# Shaping a helical minibinder against the CUB domain of nas-39

## A surface made of loops

The site considered here, on the CUB domain of the *Caenorhabditis elegans* zinc metalloproteinase nas-39, poses an awkward chemical problem. It consists of loops in which acidic side chains mingle with basic, polar and nonpolar ones. A binder must cover this uneven surface while compensating for the water it strips from charged groups and exposed backbone.

Target sequence: CGGYLKASNGSISSPNFPEMYPNSKTCIWEIEAPDGYHIFLNFTKFNVEGMKTECAYDYVKIGDSEKLCGEYHEALLFTTPRNRVRIEFSSDSSVERDGFFANFIAD

The starting design, a helical minibinder of 78 residues: SLLEKELEINRKMKEIILEPLQKIFIQIQKIAKELGIEERSNVKTRLKSLENIIADIENIFDLTEFTLKELIEAAQSQ

Computed backbone of the complex, before any changes:
């Protein structure tokens, strides 16, 4: 899981998506869009274990954002400040969830 | 509307029930760290189990919020 993605659009997801993600995984994506663009991220599915205010164990982190976790029933939308973003998924739990799926596009 | 009152009630119950549970967990986690036992295998397993239950309770409130919003929208389109 993870890797370097140089493209104007694409998708990323938790390992095994749409099945439950495995424990003790760290996935790191580097997404690079053309110079002068921002990256628009649309998480259409997001269910990562944790209290949304703490995310002590499992999380998704977008660039320098706060850690994200919990289950969201509406899309999560982000726009990056630059044309490059690092996205991290980490699981450290014996309990798994459905994970996430996100589309990205240069904007 | 009656659905909007239920939405308000759900938000209130989340505040009254969930927030104290989250605060209790954070305090337990803080104490475990101060005692130097947070990383012991059995302590870590128990803390994770407790956190998971509280996260499930949070999801119940959030799913209920989403469901009520969907129902309110459906009622307005009639």
């Amino acid at each position: 899981c993870g890797g370097y993605l140089k493209a104007s659009n694409g998708s990323i997801s938790s390992p095994n998506f749409p099945e439950m993600y495995p424990n003790s995984k760290t996935c790191i994506w580097e997404i690079e869009a053309p110079d002068g663009y921002h990256i628009f991220l649309n998480f259409t599915k997001f269910n990562v274990e944790g209290m949304k205010t703490e995310c002590a164990y499992d999380y998704v982190k977008i660039g320098d954002s706060e850690k994200l976790c919990g289950e969201y029933h509406e899309a999560l939308l982000f726009t990056t400040p630059r044309n490059r973003v690092r996205i991290e998924f980490s699981s450290d739990s014996s309990v798994e969830r459905d994970g996430f799926f996100a589309n990205f596009i240069a904007d | 509307s009656l659905l909007e009152k239920e939405l308000e009630i759900n938000r209130k119950m989340k505040e009254i029930i969930l927030e104290p549970l989250q605060k209790i967990f954070i305090q337990i986690q803080k104490i475990a760290k101060e005692l130097g036992i947070e990383e012991r295998s059995n302590v870590k397993t128990r803390l994770k189990s407790l956190e998971n239950i509280i996260a499930d309770i949070e999801n119940i409130f959030d799913l209920t919020e989403f469901t009520l919003k969907e129902l309110i929208e459906a009622a307005q389109s009639q």

All structures and shifts in binding described here come from a computational model that judges predicted interfaces, and none is measured. Each round changes the best design so far and is compared with it.

## Along the binder's second helix

The starting design has no reliably predicted placement on the target, so its residues have no assignable partners. Round 1 reverses a charge on the second helix with Glu51→Arg. Predicted binding is reduced, and the placement stays uncertain. An acidic target evidently does not guarantee a reward for positive charge.

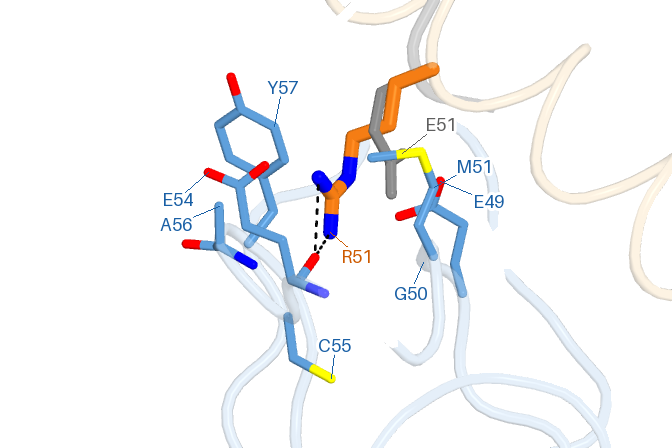
Glu51→Arg near target Glu49, Met51 and Tyr57, with the old side chain in gray, the new in orange and target residues in blue. Only one of the repeated predictions is pictured each time, with dashes for its possible hydrogen bonds; a bond that most other predictions lack is treated as absent in the text.

Round 2 replaces a long, basic side chain with a short, polar one, Lys48→Ser. The variant ranks lower, with no dependable model of the complex to explain why.

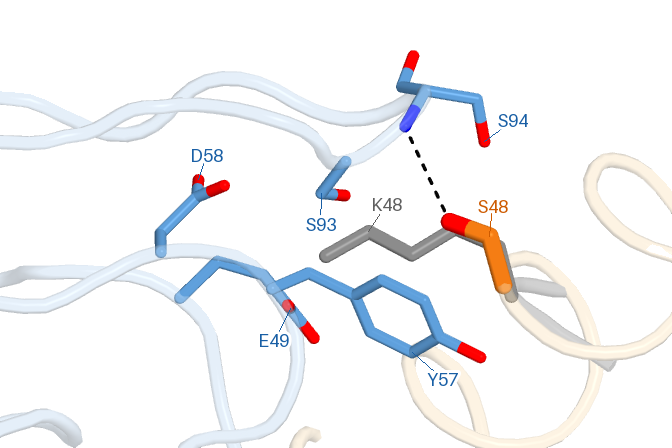
Lys48→Ser near target Glu49, Tyr57 and Ser94.

Round 3 combines the charge reversal with the removal of an aromatic ring, Glu51→Arg + Phe66→Asn. Computed binding goes down, and the binder still finds no settled position.

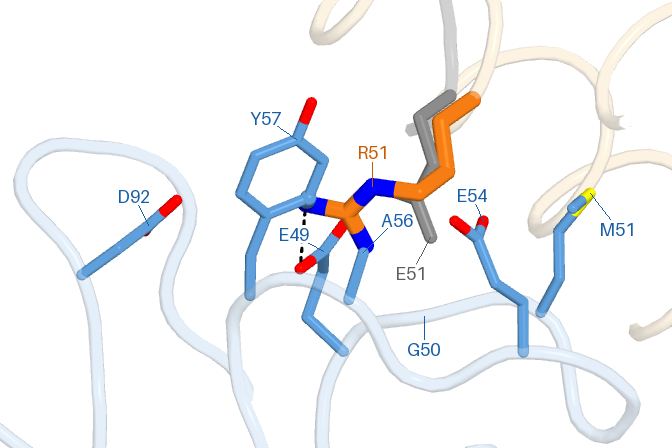
Glu51→Arg near target Glu49, Met51 and Asp92.

In round 4, Lys48→Ser + Asp62→Ser removes a charge of each sign. This design also ranks lower, and its contacts remain undefined.

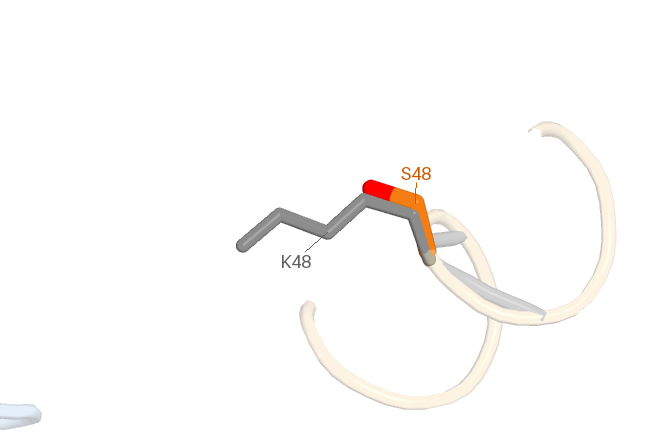
Lys48→Ser, with the old binder laid onto the new pose and no target residue close enough to draw.

Round 5 exchanges acidic residues for a branched hydrocarbon and an imidazole, Glu51→Ile + Asp62→His. The variant is predicted to bind more weakly, again without a trustworthy placement.

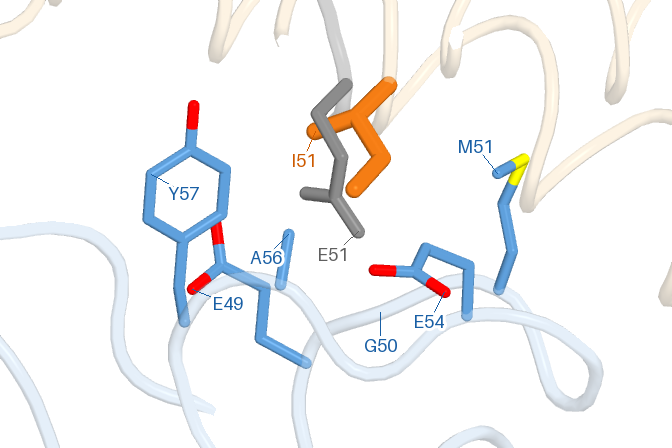
Glu51→Ile near target Gly50, Met51 and Tyr57.

Round 6 keeps a charge but shortens its reach with Glu58→Asp. Predicted binding is reduced. Aspartate favors helices less than glutamate does, which may matter, but the complex is too uncertain to say.

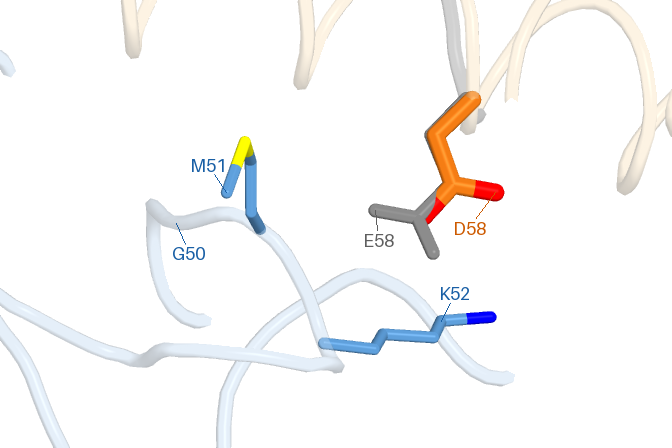
Glu58→Asp beside target Gly50, Met51 and Lys52.

Round 7 turns a hydrophobic residue polar, Ile53→Gln. Predicted binding is greatly improved, and the change is carried forward. The binder now has a defined position, yet Gln53 makes no persistent contact with the target. The effect is presumably indirect, perhaps through how the helices pack or which face they present.

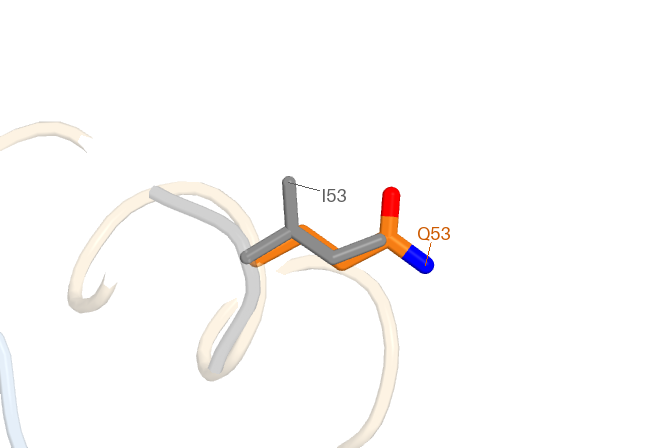
Ile53→Gln, with no target residue close enough to draw.

## Across the target's loops

Round 8 makes Phe25→Tyr + Glu51→Val. Phe25, on the first helix, rests against target Met51. Binder Glu51 lies against target Met51 and Tyr57 and hydrogen-bonds to the Met51 backbone, close to the like charge of target Glu49.

Computed binding goes down. Tyr25 adds a hydrogen bond to target Tyr57, while Val51 keeps the packing but loses the backbone bond. Elsewhere, binder Lys44 and Lys48 gain salt bridges, but Lys48 loses a backbone hydrogen bond, and binder Asn52 and Ala55 part from target Val95 and Gly50. The lost close fit may outweigh the new pairings, though neither change can be blamed alone.

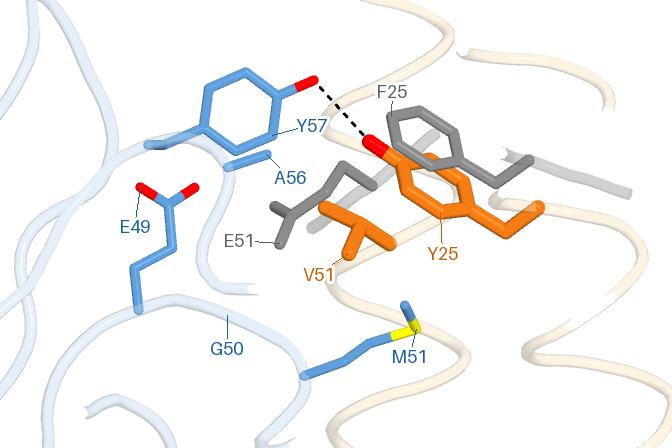
Glu51→Val and Phe25→Tyr near target Glu49, Met51 and Tyr57.

Round 9 introduces Asn59→Arg + Asp62→His. Asn59 only grazes target Gly70, Glu71 and Arg97, whereas Asp62 forms a salt bridge with target Lys52. The variant ranks far lower and loses its defined placement. Giving up the salt bridge and bringing a bulky cation near Arg97 are both plausible causes.

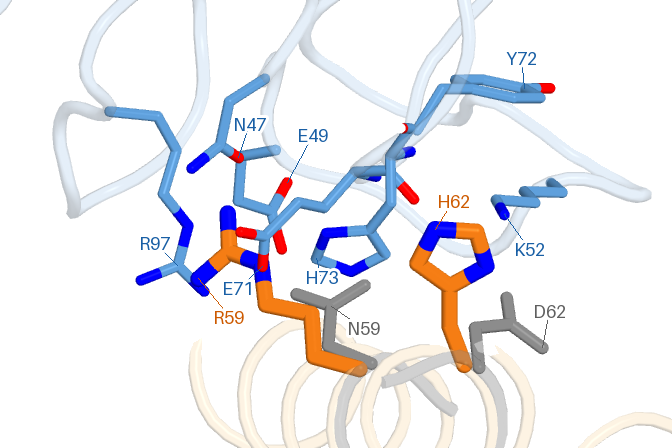
Asn59→Arg and Asp62→His, with the variant laid onto the earlier design's pose, near target Lys52, Glu71 and Arg97.

In round 10, the changes are Asp56→Tyr + Phe66→Leu. Asp56 pairs with target Arg97 in a salt bridge, and Phe66 lies against target His73 and Glu74. Predicted binding is sharply reduced, and no reliable complex remains. Tyrosine cannot supply the charge, nor leucine the flat ring, so either loss could be responsible.

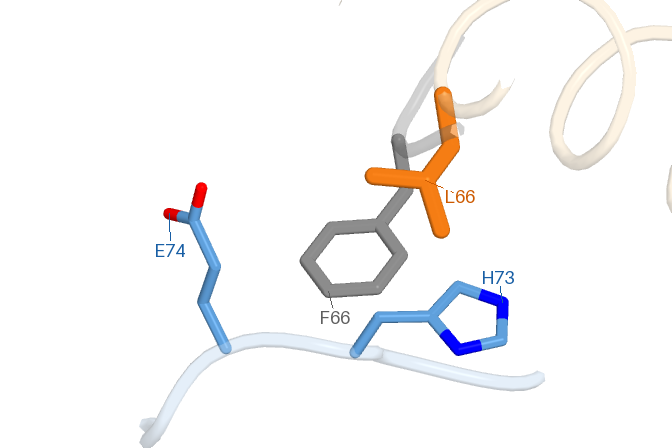
Phe66→Leu beside target His73 and Glu74.

Round 11 alters that same contact with target His73 and Glu74 by Phe66→Asn alone. Computed binding goes down steeply, and the placement again becomes uncertain. This isolates position 66 as important, probably because a small amide cannot replace the ring's broad packing surface.

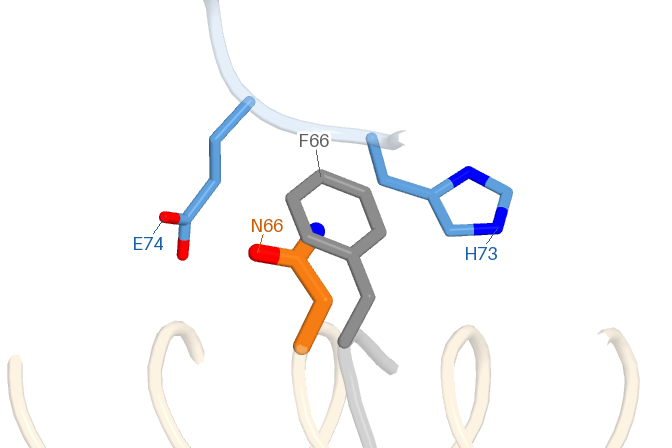
Phe66→Asn beside target His73 and Glu74.

Round 12 revisits the residues facing target Arg97 and His73 with the conservative pair Asp56→Asn + Phe66→Tyr. The design ranks lower, although it stays in place. Tyr66 preserves the packing against His73 and Glu74, while Asn56 offers Arg97 a hydrogen bond instead of a salt bridge. The missing charge is a likely cost, but the added hydroxyl may contribute.

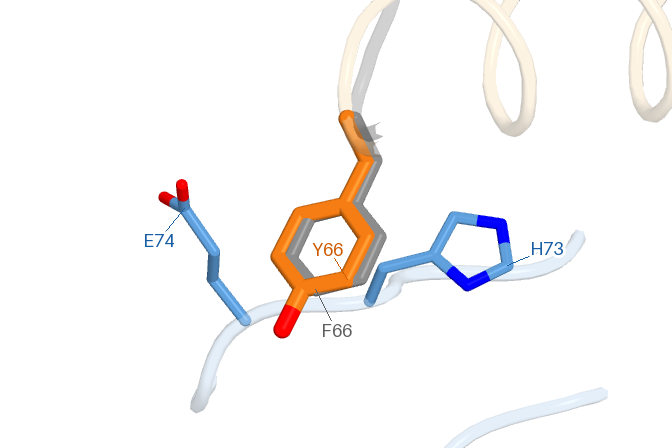
Phe66→Tyr beside target His73 and Glu74.

Round 13 makes Ala55→Tyr, where the alanine's methyl group sits against target Gly50 and Met51. The variant is predicted to bind far more weakly and has no dependable placement. Glycine lets a helix approach the loop backbone closely, and there is probably no room here for a ring.

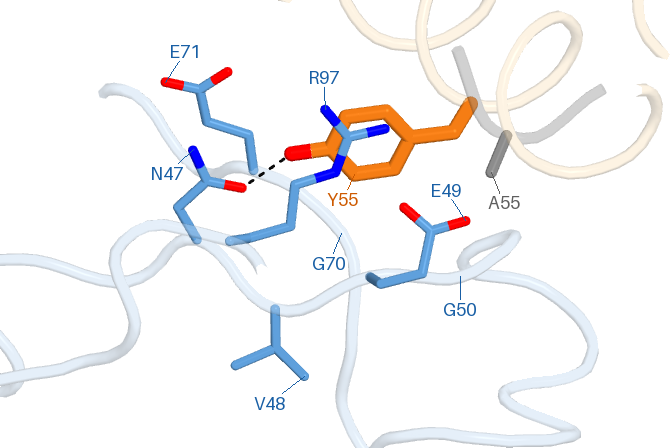
Ala55→Tyr near target Glu49, Gly50 and Arg97.

## Around target Met51

Round 14 enlarges the ring resting on target Met51 with Phe25→Trp. Predicted binding is improved, and the tryptophan is kept. It retains Met51 and also reaches target Ala56 and Tyr57, suggesting that the wider indole covers nonpolar surface that phenylalanine leaves exposed.

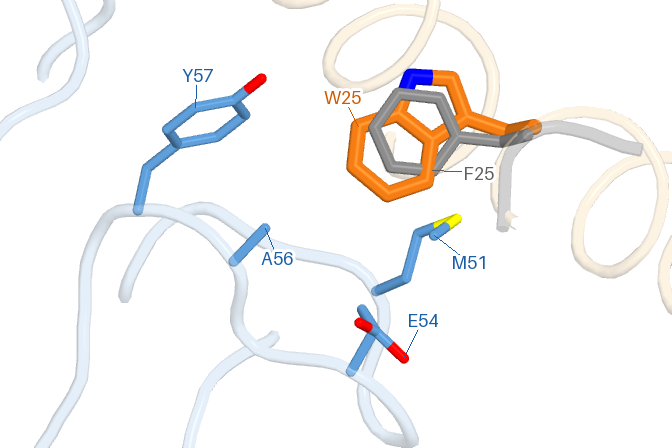
Phe25→Trp near target Met51, Ala56 and Tyr57.

Round 15 makes Glu51→Tyr + Glu58→Gln. Binder Glu51 still touches target Met51 and Tyr57, bonds to the Met51 backbone and sits near target Glu49. Glu58 lies along target Lys52 and hydrogen-bonds to its backbone.

Computed binding goes up, and both changes are retained. Tyr51 packs against target Gly50, Met51, Ala56 and Tyr57, with hydrogen bonds to the backbone of Met51, Glu54 and Ala56. Gln58 keeps the Lys52 contacts, adds packing on target Met51 and bonds to the Gly50 backbone. Binder Asp56 now lies near the like charge of Glu49. Neutral side chains that both pack and satisfy the loop's backbone seem to suit this region, though the credit cannot be divided between them.

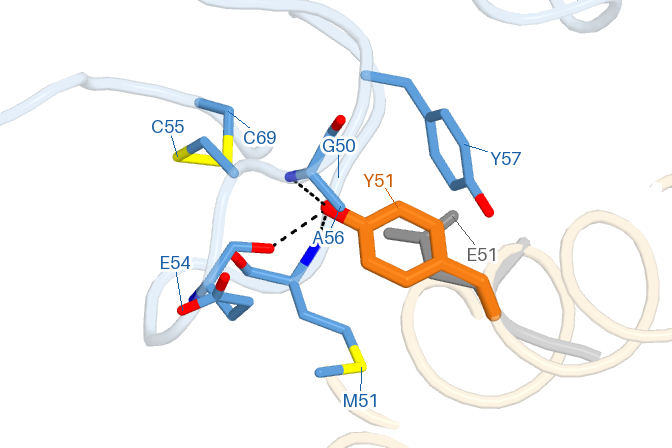
Glu51→Tyr near target Gly50, Met51, Glu54, Ala56 and Tyr57.

## The Gly50 contact and the margins

Round 16 introduces Glu19→Thr + Leu63→Ser. Glu19 has no lasting target contact, and Leu63 only brushes target His73. The variant ranks lower. The new residues are just as peripheral, and binder Lys48 even gains hydrogen bonds to target Ser94, so the contacts do not explain the decline.

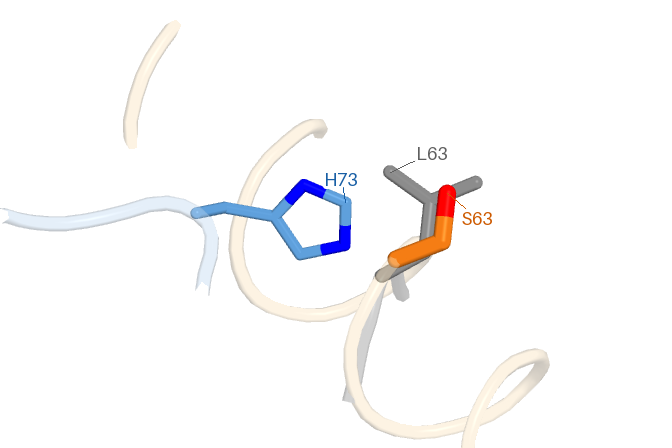
Leu63→Ser near target His73.

Round 17 combines Ala55→Leu + Phe66→Tyr. Ala55 sits against target Gly50, and Phe66 against target His73 and Glu74. Predicted binding is greatly reduced. Leu55 touches target Glu49 as well as Gly50, and Tyr66 keeps only His73. Binder Asp56 loses its salt bridge to Arg97, and binder Asn52 leaves Val95. Leucine may wedge the helix away from the loop, in keeping with round 13, although Tyr66 could share the cost.

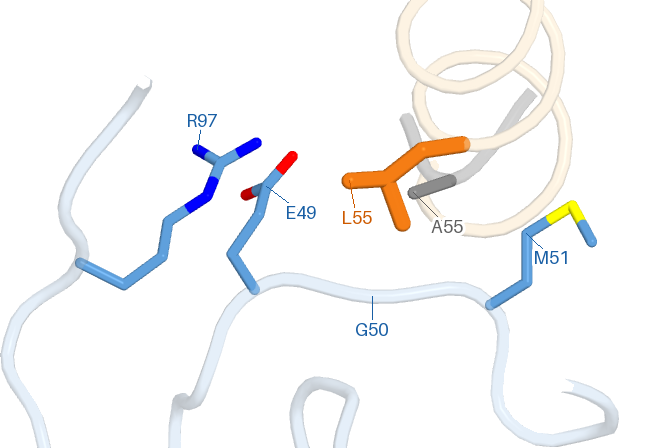
Ala55→Leu near target Glu49, Gly50, Met51 and Arg97.

Round 18 makes Lys23→Asn, at a first-helix position with no steady partner on the target. Predicted binding is essentially unchanged, and the lysine stays. Asn23 has no partner either, which probably explains the indifference.

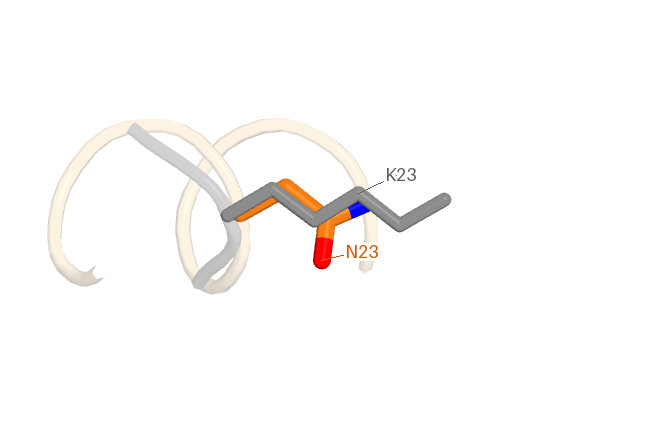
Lys23→Asn, with no target residue close enough to draw.

Round 19 pairs Arg46→Ser + Leu63→Ser. Arg46 makes no sustained target contact, and Leu63 skims target His73. The design ranks higher, and both changes are kept. Ser46 remains out of contact and Ser63 still only skims His73, so the interface offers no explanation. The contrast with round 16 points toward Arg46→Ser, but neither change is tested alone.

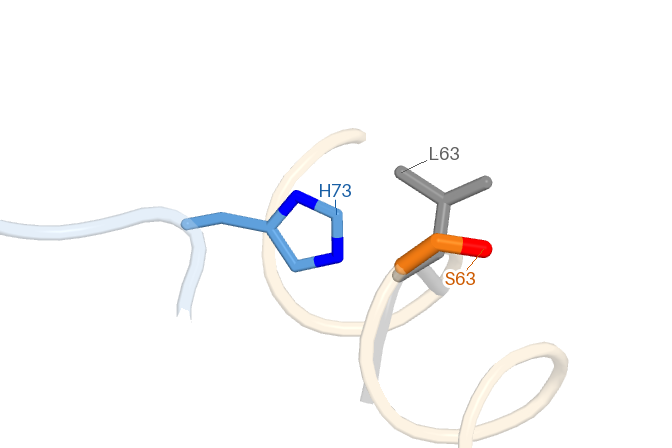
Leu63→Ser beside target His73.

## The assembled complex

The best design overall comes from round 19 and carries Phe25→Trp + Arg46→Ser + Glu51→Tyr + Ile53→Gln + Glu58→Gln + Leu63→Ser. It ranks far higher than the starting design, and its interface is predicted with confidence.

Final sequence: SLLEKELEINRKMKEIILEPLQKIWIQIQKIAKELGIEERSNVKTSLKSLYNQIADIQNIFDSTEFTLKELIEAAQSQ

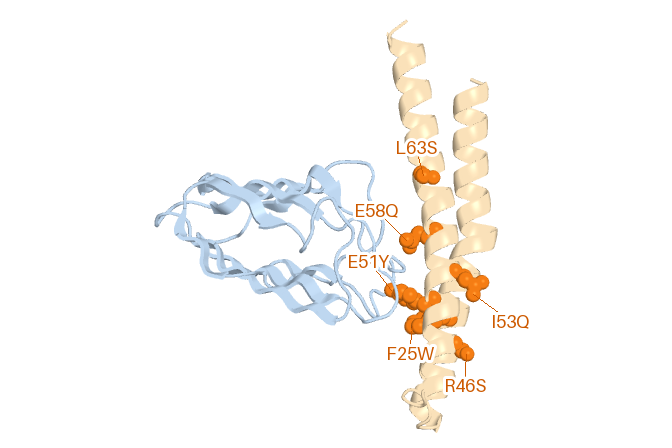
The whole final complex, with the target in pale blue, the binder in pale orange and side chains that differ from the start as orange spheres.

## What this target wants from a binder

The predictions favor an interface centered on the target loop from Gly50 to Tyr57. Large aromatic residues suit its Met51, Ala56 and Tyr57, with tryptophan at binder position 25 and, at position 51, a tyrosine that also hydrogen-bonds to the backbone. Alongside that tyrosine, glutamine at position 58 supplies further backbone bonds. Binder Gln22, Ile26, Lys48, Asn52 and Ile54 add surrounding packing.

Farther along the second helix, the predictions favor a small alanine at position 55 against target Gly50, and phenylalanine at position 66 against target His73 and Glu74. They also favor keeping aspartates at positions 56 and 62 opposite target Arg97 and Lys52, although those positions are altered only in paired changes. Outside the contact surface, glutamine at position 53 is strongly preferred to isoleucine, and the serines at 46 and 63 are favored as a pair.

The changes to avoid, by these predictions, are added bulk at position 55, loss of the ring at 66, and removal of the acids that meet the target's basic residues. Positive charge should not be added merely because the site is acidic.